# Side-chain swaps in a nanobody against an RND efflux membrane fusion protein

The target is an RND efflux membrane fusion protein from Enterobacterales, possibly a single domain of it.

Target sequence: MDTQQNAVVIPAAALQMGNEGHFVWVLNDENKVSKHSVTPGIQDSQKVVISAGLSAGDRVVTDGIDRLTEGAKVEVVTASSGEQAQPAPRQSGKHGARS

Starting nanobody: EVQLVESGGGLVQPGGSLRLSCAASGRTSRNLAMAWFRQAPGQEREFVAGIILIWDYSLYADSVRGRFTNSRDNSKNTLYLQMNSLRAEDTAVYYCAAQYVRTDVVVFSEEAMEYWGQGTLVTVSS

Predicted starting complex, target first:
């Protein structure tokens, strides 16, 4: 029986160290974050392999981490070699579906 | 759809080298992560090497690190696996696989791979 058959790769910037060990911020469908404990493996300056704690389809935060707390809502921007200057939302409102 | 066709398998002596090719066609893009898996007789299919195209990042299973190298020709949508210092334990059917990268979390598992080639046999024997 093999102990590990998955290689999960994330940007190294997503990997954080807290009081309880390594974690990442994972986004839910409402773009709110939660801490997920992870077990890191082989790492270089740009990427890290995660042996436990993440699944396919998870989204992780790689930028703006300094300001996050459990349940914080974040703005997701789509990078396409261009840039999107977006004003920070200043009030809670319901977000409609847009693609 | 993405179609994958492997080639380059064959018989080689221990210590020898072989280069596998995986030609990708159809709806290809830099949003792909591609991988090599292998399956020896009586064994489960195991991850060998992968590349995440938009990150230009390659990774390798511990058993092949330092001996196998990914490379690619973007103009031909072809992934290569250079296998050096081959050992009898490298004998297997090698499969090319691909998935679309949809998030910053990329998983190289059989279940996560969306497209598979037919496989090419590599035999390392004296």
């Amino acid at each position: 029986m093999d102990t590990q058959q998955n290689a999960v790769v994330i940007p190294a910037a997503a990997l954080q160290m807290g009081n309880e060990g390594h974690f990442v911020w994972v986004l839910n469908d409402e773009n709110k974050v939660s801490k997920h404990s992870v077990t890191p493996g082989i790492q270089d300056s740009q990427k890290v392999v995660i042996s436990a704690g993440l699944s396919a389809g998870d989204r992780v935060v790689t930028d703006g981490i300094d300001r996050l707390t459990e349940g914080a809502k974040v703005e997701v921007v789509t990078a396409s070699s261009g840039e999107q200057a977006q004003p920070a939302p200043r009030q809670s409102g319901k977000h409609g579906a847009r693609s | 759809e993405v179609q994958l066709v492997e080639s380059g398998g064959g018989l080689v002596q221990p210590g020898g080298s072989l280069r596998l090719s995986c030609a990708a066609s159809g709806r290809t893009s830099r949003n792909l992560a591609m991988a090599w898996f292998r399956q020896a007789p009586g064994q489960e299919r195991e991850f060998v090497a992968g590349i995440i195209l938009i990150w230009d990042y390659s990774l390798y299973a511990d058993s092949v690190r330092g001996r196998f190298t990914n490379s690619r020709d973007n103009s031909k949508n072809t992934l290569y696996l250079q296998m050096n210092s081959l050992r009898a334990e490298d004998t297997a059917v090698y499969y090319c696989a691909a998935q679309y990268v949809r998030t910053d979390v990329v998983v190289f598992s059989e279940e996560a791979m969306e497209y598979w080639g037919q496989g090419t046999l590599v035999t390392v024997s004296s």

All structures here are modeled, so every effect on binding is a prediction rather than a measurement.

The site centers on the target strand from A7 to P11. The binder's CDR3 loop pairs with it through backbone hydrogen bonds, from V106 to target V9 and from F108 to target A7, and also meets the target segment from L54 to V60. The binder's CDR2 side chains gather around target V9 and K47.

Residues are numbered sequentially along each chain, not by an antibody scheme. Each trial modifies the template, the best design so far, and is compared with it.

1. Y57H replaces a CDR2 tyrosine that rests against target V9 and K47. Predicted affinity decreases sharply, and the model finds no reliable placement for the binder. Histidine's smaller, more polar ring probably covers the valine and the lysine's hydrocarbon stem less well.

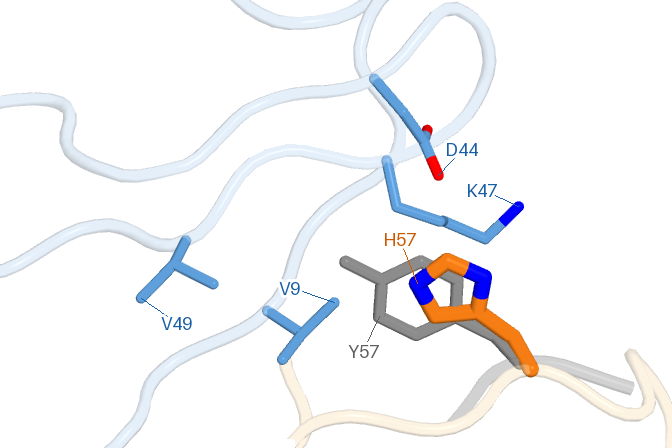
Y57H laid onto the template's pose, with the old side chain gray, the new one orange, and target V9, D44, K47 and V49 blue. Here and below, any dashes link polar atoms that lie close in one sampled model; the text goes by what most predictions agree on, which may be fewer bonds.

2. Y57W puts a larger ring in place of the same tyrosine, over target V9 and K47. The variant is predicted to bind more weakly. Its pose is uncertain, but the penalty is milder than with histidine, suggesting that a broad aromatic surface preserves more of what tyrosine offers.

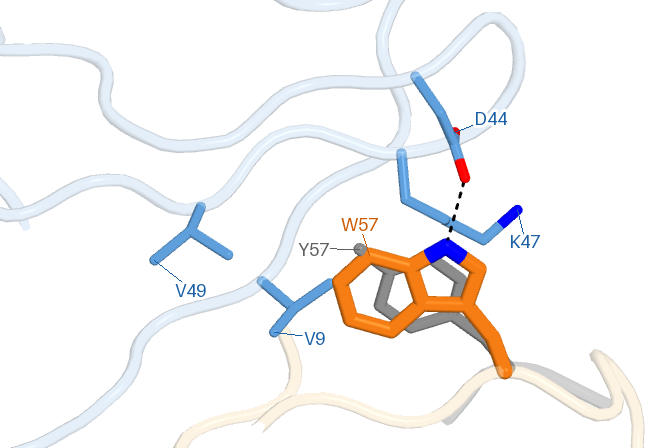
Y57W beside target V9, D44, K47 and V49.

3. I52K+T103S+V105L alters both loops. Binder I52 touches target V9; T103 lies against target D58 and R59, hydrogen-bonding to the D58 backbone; and V105 sits among target I10, L54, D58 and V60. By the model, this variant is far less likely to bind. No dependable pose emerges. A charge near V9 or crowding by leucine could be responsible, but the swaps cannot be judged separately.

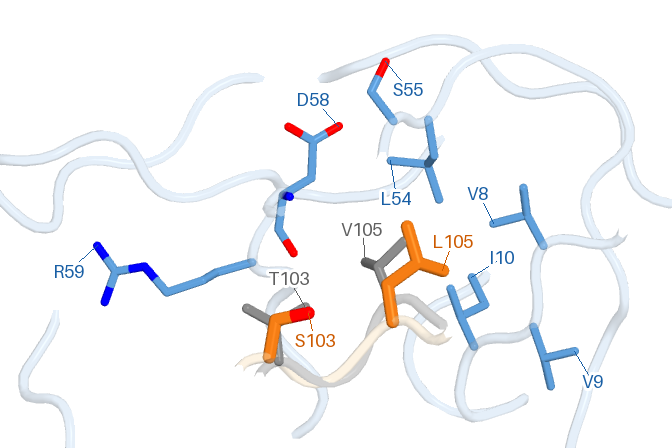
V105L and T103S overlaid on the template's pose, near target I10, L54, D58 and R59.

4. W55Q exchanges a CDR2 tryptophan that spans target V9, I10, P11 and K47 for a flexible amide. Predicted affinity decreases greatly, and the binder has no settled position. In this template, the ring appears to supply nonpolar cover that glutamine cannot replace.

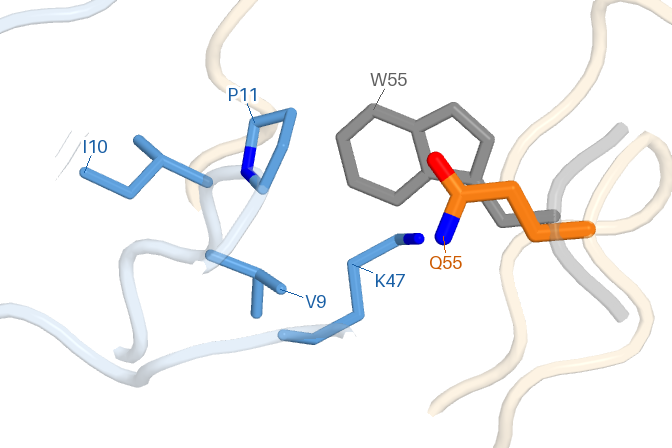
W55Q overlaid on the template's pose, with target V9, I10, P11 and K47.

5. F108L changes the CDR3 residue that both pairs with the backbone of target A7 and packs against it. The variant is less likely to bind, by the model. Leucine keeps the hydrogen bond but loses the packing, although this comparison alone does not establish that loss as the cause.

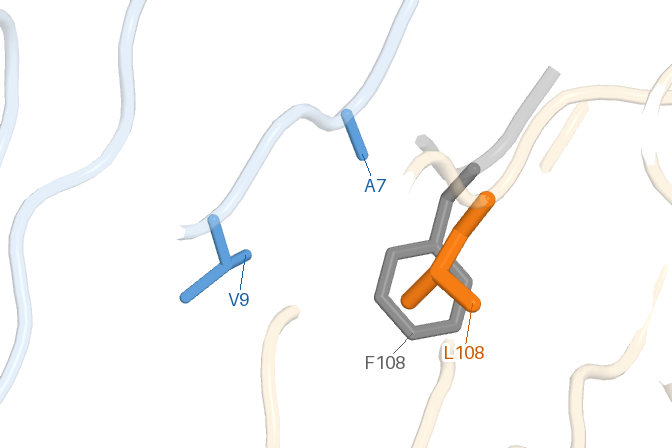
F108L beside target A7 and V9.

6. D104T+V107Y+F108L changes three CDR3 residues, which respectively touch target P11, target V8 and A56, and target A7. The combination is predicted to bind much more weakly and yields no trustworthy pose. It fares worse than F108L alone, perhaps because tyrosine overfills the valine's space, though D104T may also contribute.

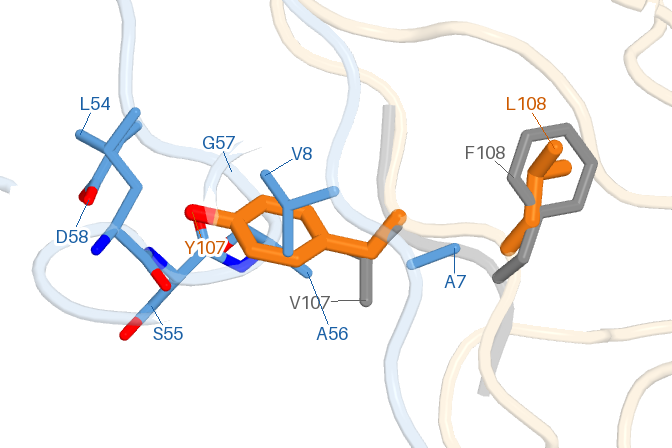
V107Y and F108L superimposed on the template's pose, near target A7, V8 and A56.

7. F108Q places a polar side chain where phenylalanine meets target A7. Predicted affinity decreases, and the new contacts cannot be assigned. Glutamine can make the same backbone bond in principle, so the result suggests a preference for a nonpolar side chain here.

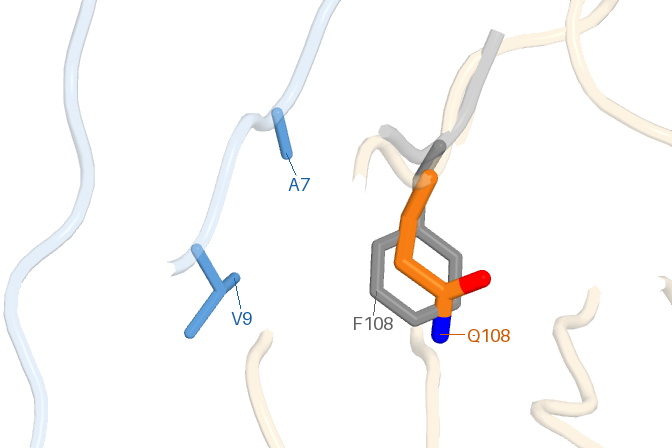
F108Q superimposed on the template's pose, with target A7 and V9.

8. Y57N substitutes a short amide for the ring covering target V9 and K47. The model rates binding as far less likely and gives no clear pose. Together with the histidine and tryptophan results, this points to a need for a large aromatic side chain at binder position 57.

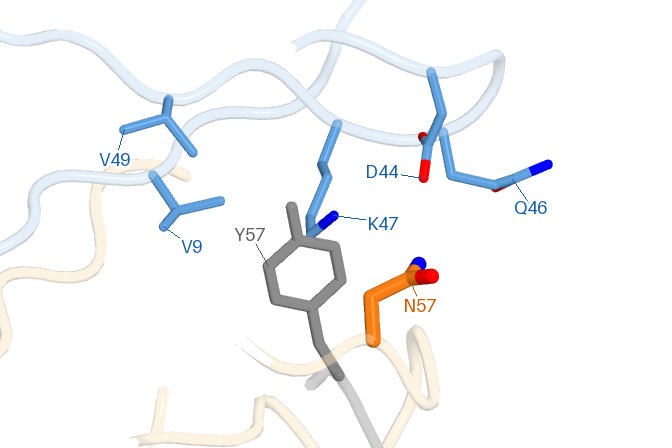
Y57N with target V9, Q46, K47 and V49.

9. I52W enlarges the CDR2 isoleucine that touches target V9. The variant is predicted to bind far more weakly, and its placement is unresolved. Binder W55, Y57 and L59 already converge on that valine, so there may be no room for another ring.

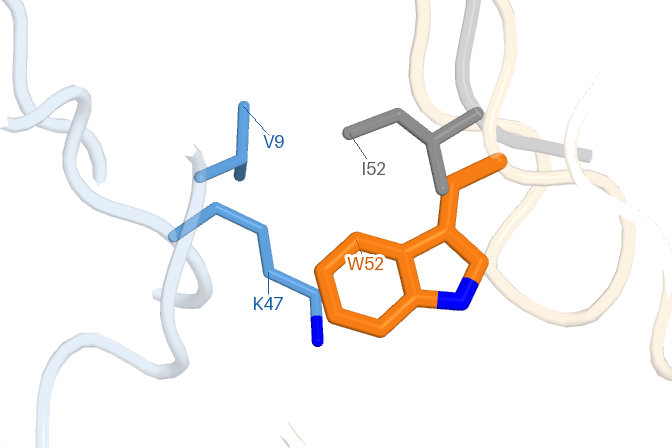
I52W near target V9 and K47.

10. V105Q replaces the CDR3 valine nestled among target I10, L54, D58 and V60. Predicted affinity decreases steeply, with no convincing pose. This mostly nonpolar pocket probably offers a buried amide too few hydrogen bonds to repay the loss of water.

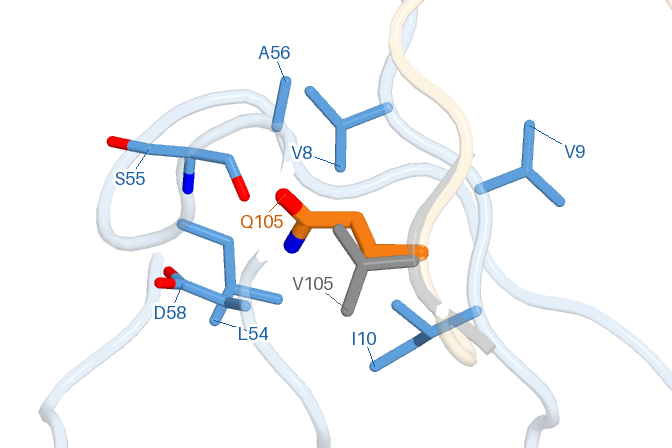
V105Q laid onto the template's pose, among target I10, L54 and D58.

11. Y57W+D104N+F108L is made on a template that is still the starting design. There, Y57 covers target V9 and K47, D104 touches target P11, and F108 pairs with target A7. The variant is predicted to bind more tightly and becomes the template. W57 and L108 retain their predecessors' contacts, while N104 keeps P11 and adds packing on target V60 and a hydrogen bond to its backbone. Binder F47 loses touch with target A7. Unlike aspartate, asparagine can donate a side-chain hydrogen bond, a plausible source of the gain. However, D104N is not tested alone, so the credit belongs to the combination, even though its other swaps are individually unfavorable.

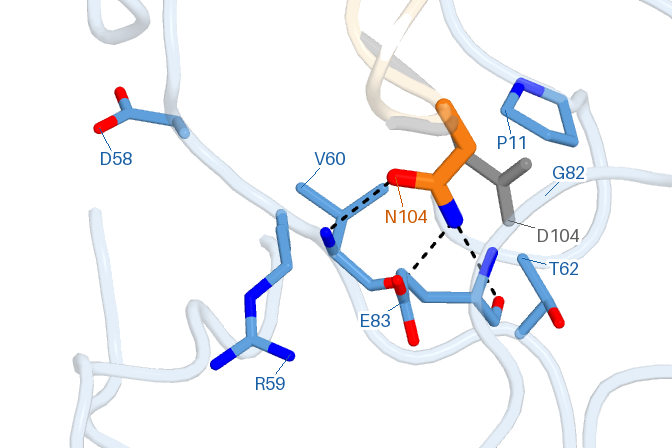
D104N with target P11, V60, T62 and E83.

12. V105G removes the side chain that occupies the pocket of target I10, L54, D58 and V60. By the model, binding becomes much less likely, and no pose stands out. Glycine presumably leaves a cavity and loosens the loop next to the paired strand.

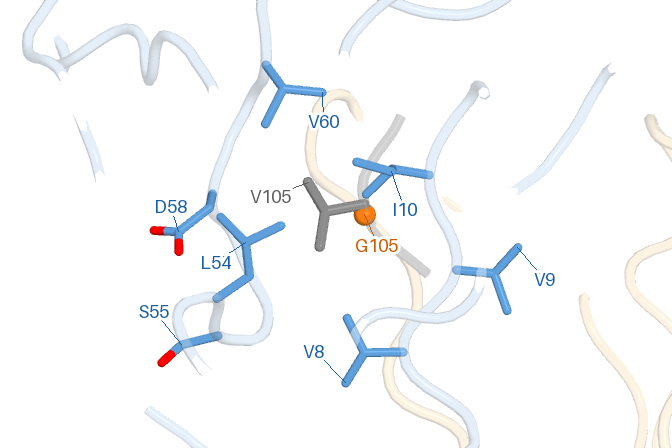
V105G overlaid on the template's pose, with target I10, L54, D58 and V60.

13. N104R replaces the asparagine that touches target P11 and V60 and bonds to the V60 backbone. Predicted affinity decreases sharply, leaving the pose in doubt. Arginine also donates hydrogen bonds, but it is probably too long to reproduce this one, and it brings a positive charge.

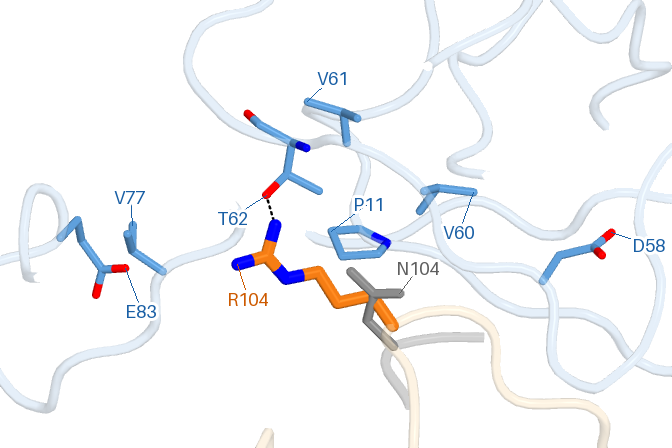
N104R near target P11, V60, T62 and E83.

14. W55Q is tried again, now in a template where W55 touches only target P11. Predicted affinity increases, and the swap is carried forward. Q55 makes no consistent contact with the target, and binder L59 loses a contact with target A7, so the contacts do not explain the gain. The contrast with trial 4 may arise because W55 has less to contribute in this template, where position 57 also carries a tryptophan.

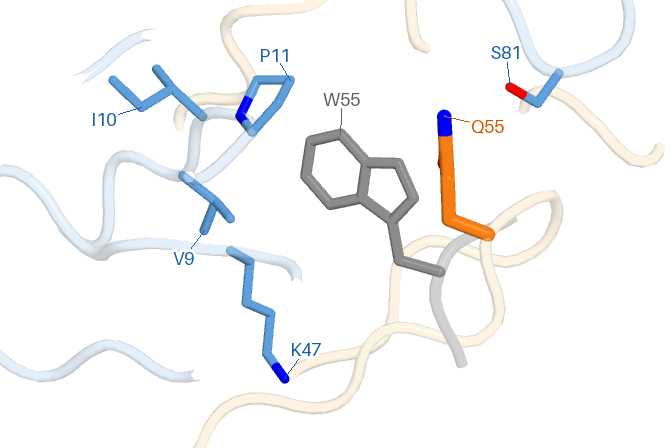
W55Q with target V9, I10, P11, K47 and S81.

15. T103R changes the threonine that now lies along target G57, D58 and R59 and bonds to the D58 backbone. The variant is predicted to bind much more weakly and cannot be placed reliably. Arginine may forfeit the short hydrogen bond while bringing like charge close to target R59.

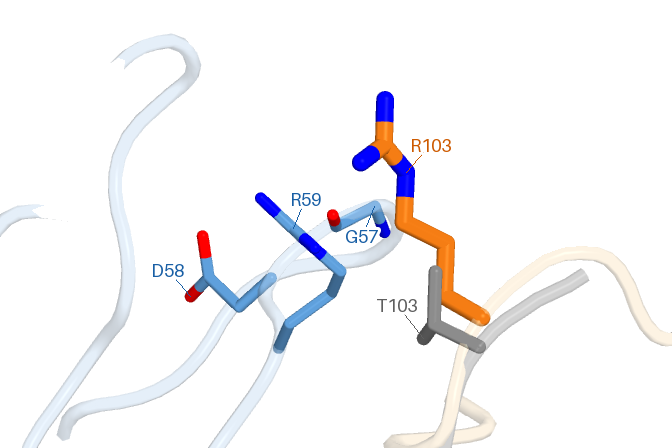
T103R superimposed on the template's pose, beside target G57, D58 and R59.

16. L108I moves the branch point of the leucine that packs against target A7 and pairs with its backbone. The variant is more likely to bind, by the model, and becomes the template. I108 keeps only the backbone bond. Elsewhere, binder E44 regains a hydrogen bond to target Q5 seen in the starting design, E46 meets target T3, and F47 pairs with the backbone of target Q4, while I52 leaves target V9. Isoleucine branches at its beta carbon and favors extended strands, which may help seat the binder so that its framework reaches these residues.

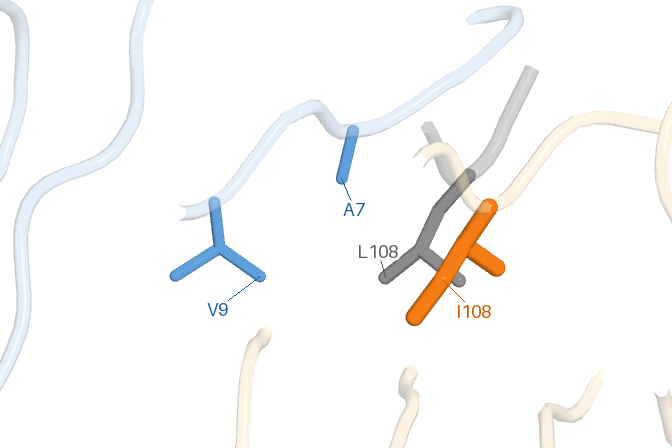
L108I beside target A7 and V9.

17. L59W enlarges a CDR2 leucine in contact with target V9 and K47. Predicted affinity decreases greatly, and the model settles on no pose. Binder W57 already covers both residues, so a second indole ring probably crowds the site.

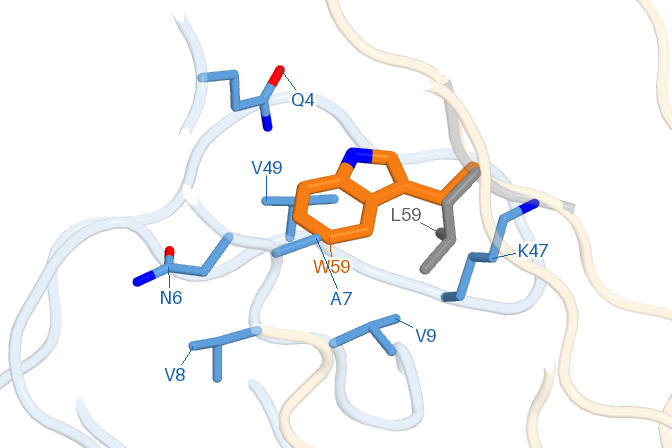
L59W laid onto the template's pose, near target A7, V9, K47 and V49.

18. W57F+T103Y+I108Y alters both loops. W57 spans target V9, I10, P11, Q46 and K47; T103 touches target G57 and R59 and bonds to the D58 backbone; and I108 pairs with target A7. The variant is predicted to bind far more weakly, and it adopts a different pose. F57 only grazes target E75, and Y103 rests on target D63 and G64. Y108 lies against target K73 and E75, pairing with the backbone of the first and hydrogen-bonding to the second. The swaps together probably spoil the original fit, though none can be singled out.

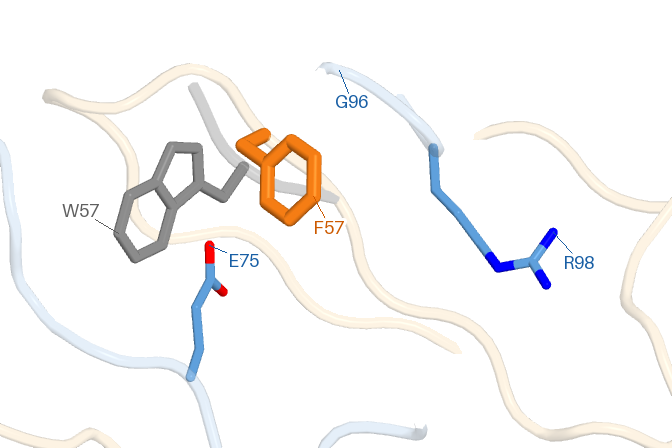
W57F with the template laid onto the new pose, near target E75, G96 and R98.

The best design is the template from trial 16, carrying W55Q+Y57W+D104N+F108I relative to the start. It is predicted to bind much more tightly than the starting nanobody, and its interface is modeled with confidence.

Final nanobody: EVQLVESGGGLVQPGGSLRLSCAASGRTSRNLAMAWFRQAPGQEREFVAGIILIQDWSLYADSVRGRFTNSRDNSKNTLYLQMNSLRAEDTAVYYCAAQYVRTNVVVISEEAMEYWGQGTLVTVSS

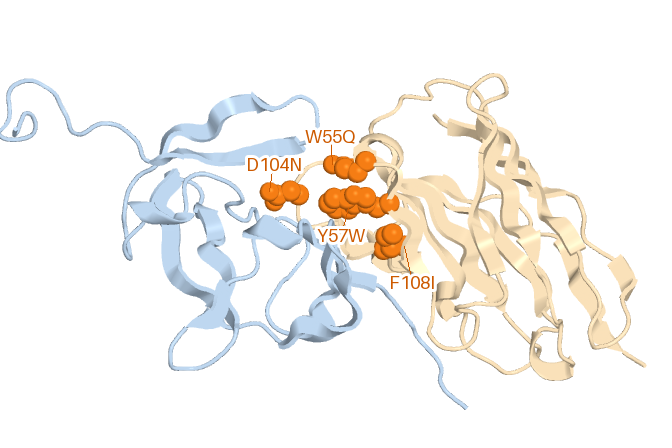
The final complex, with the target pale blue, the binder pale orange, and side chains that differ from the start as orange spheres.

The predictions favor a binder whose CDR3 pairs with the target strand, joining the backbones of binder positions 106 and 108 to target V9 and A7. Isoleucine suits position 108 in the final setting, where the binder's framework also reaches target T3 to Q5. Position 105 calls for a compact nonpolar side chain, valine, against target I10, L54 and V60. Beside it, short polar side chains bond to the target's backbone: T103 to D58, and N104 to V60 and E83.

In CDR2, the predictions favor a large aromatic residue at position 57 over target V9 and K47, supported by L59. With W57, N104 and L108 in place, position 55 does better as glutamine, although the starting design depends on its tryptophan. The choices to avoid are tryptophan at binder positions 52 and 59, small polar residues at 57, arginine at 103 or 104, glycine or glutamine at 105, and glutamine at 108.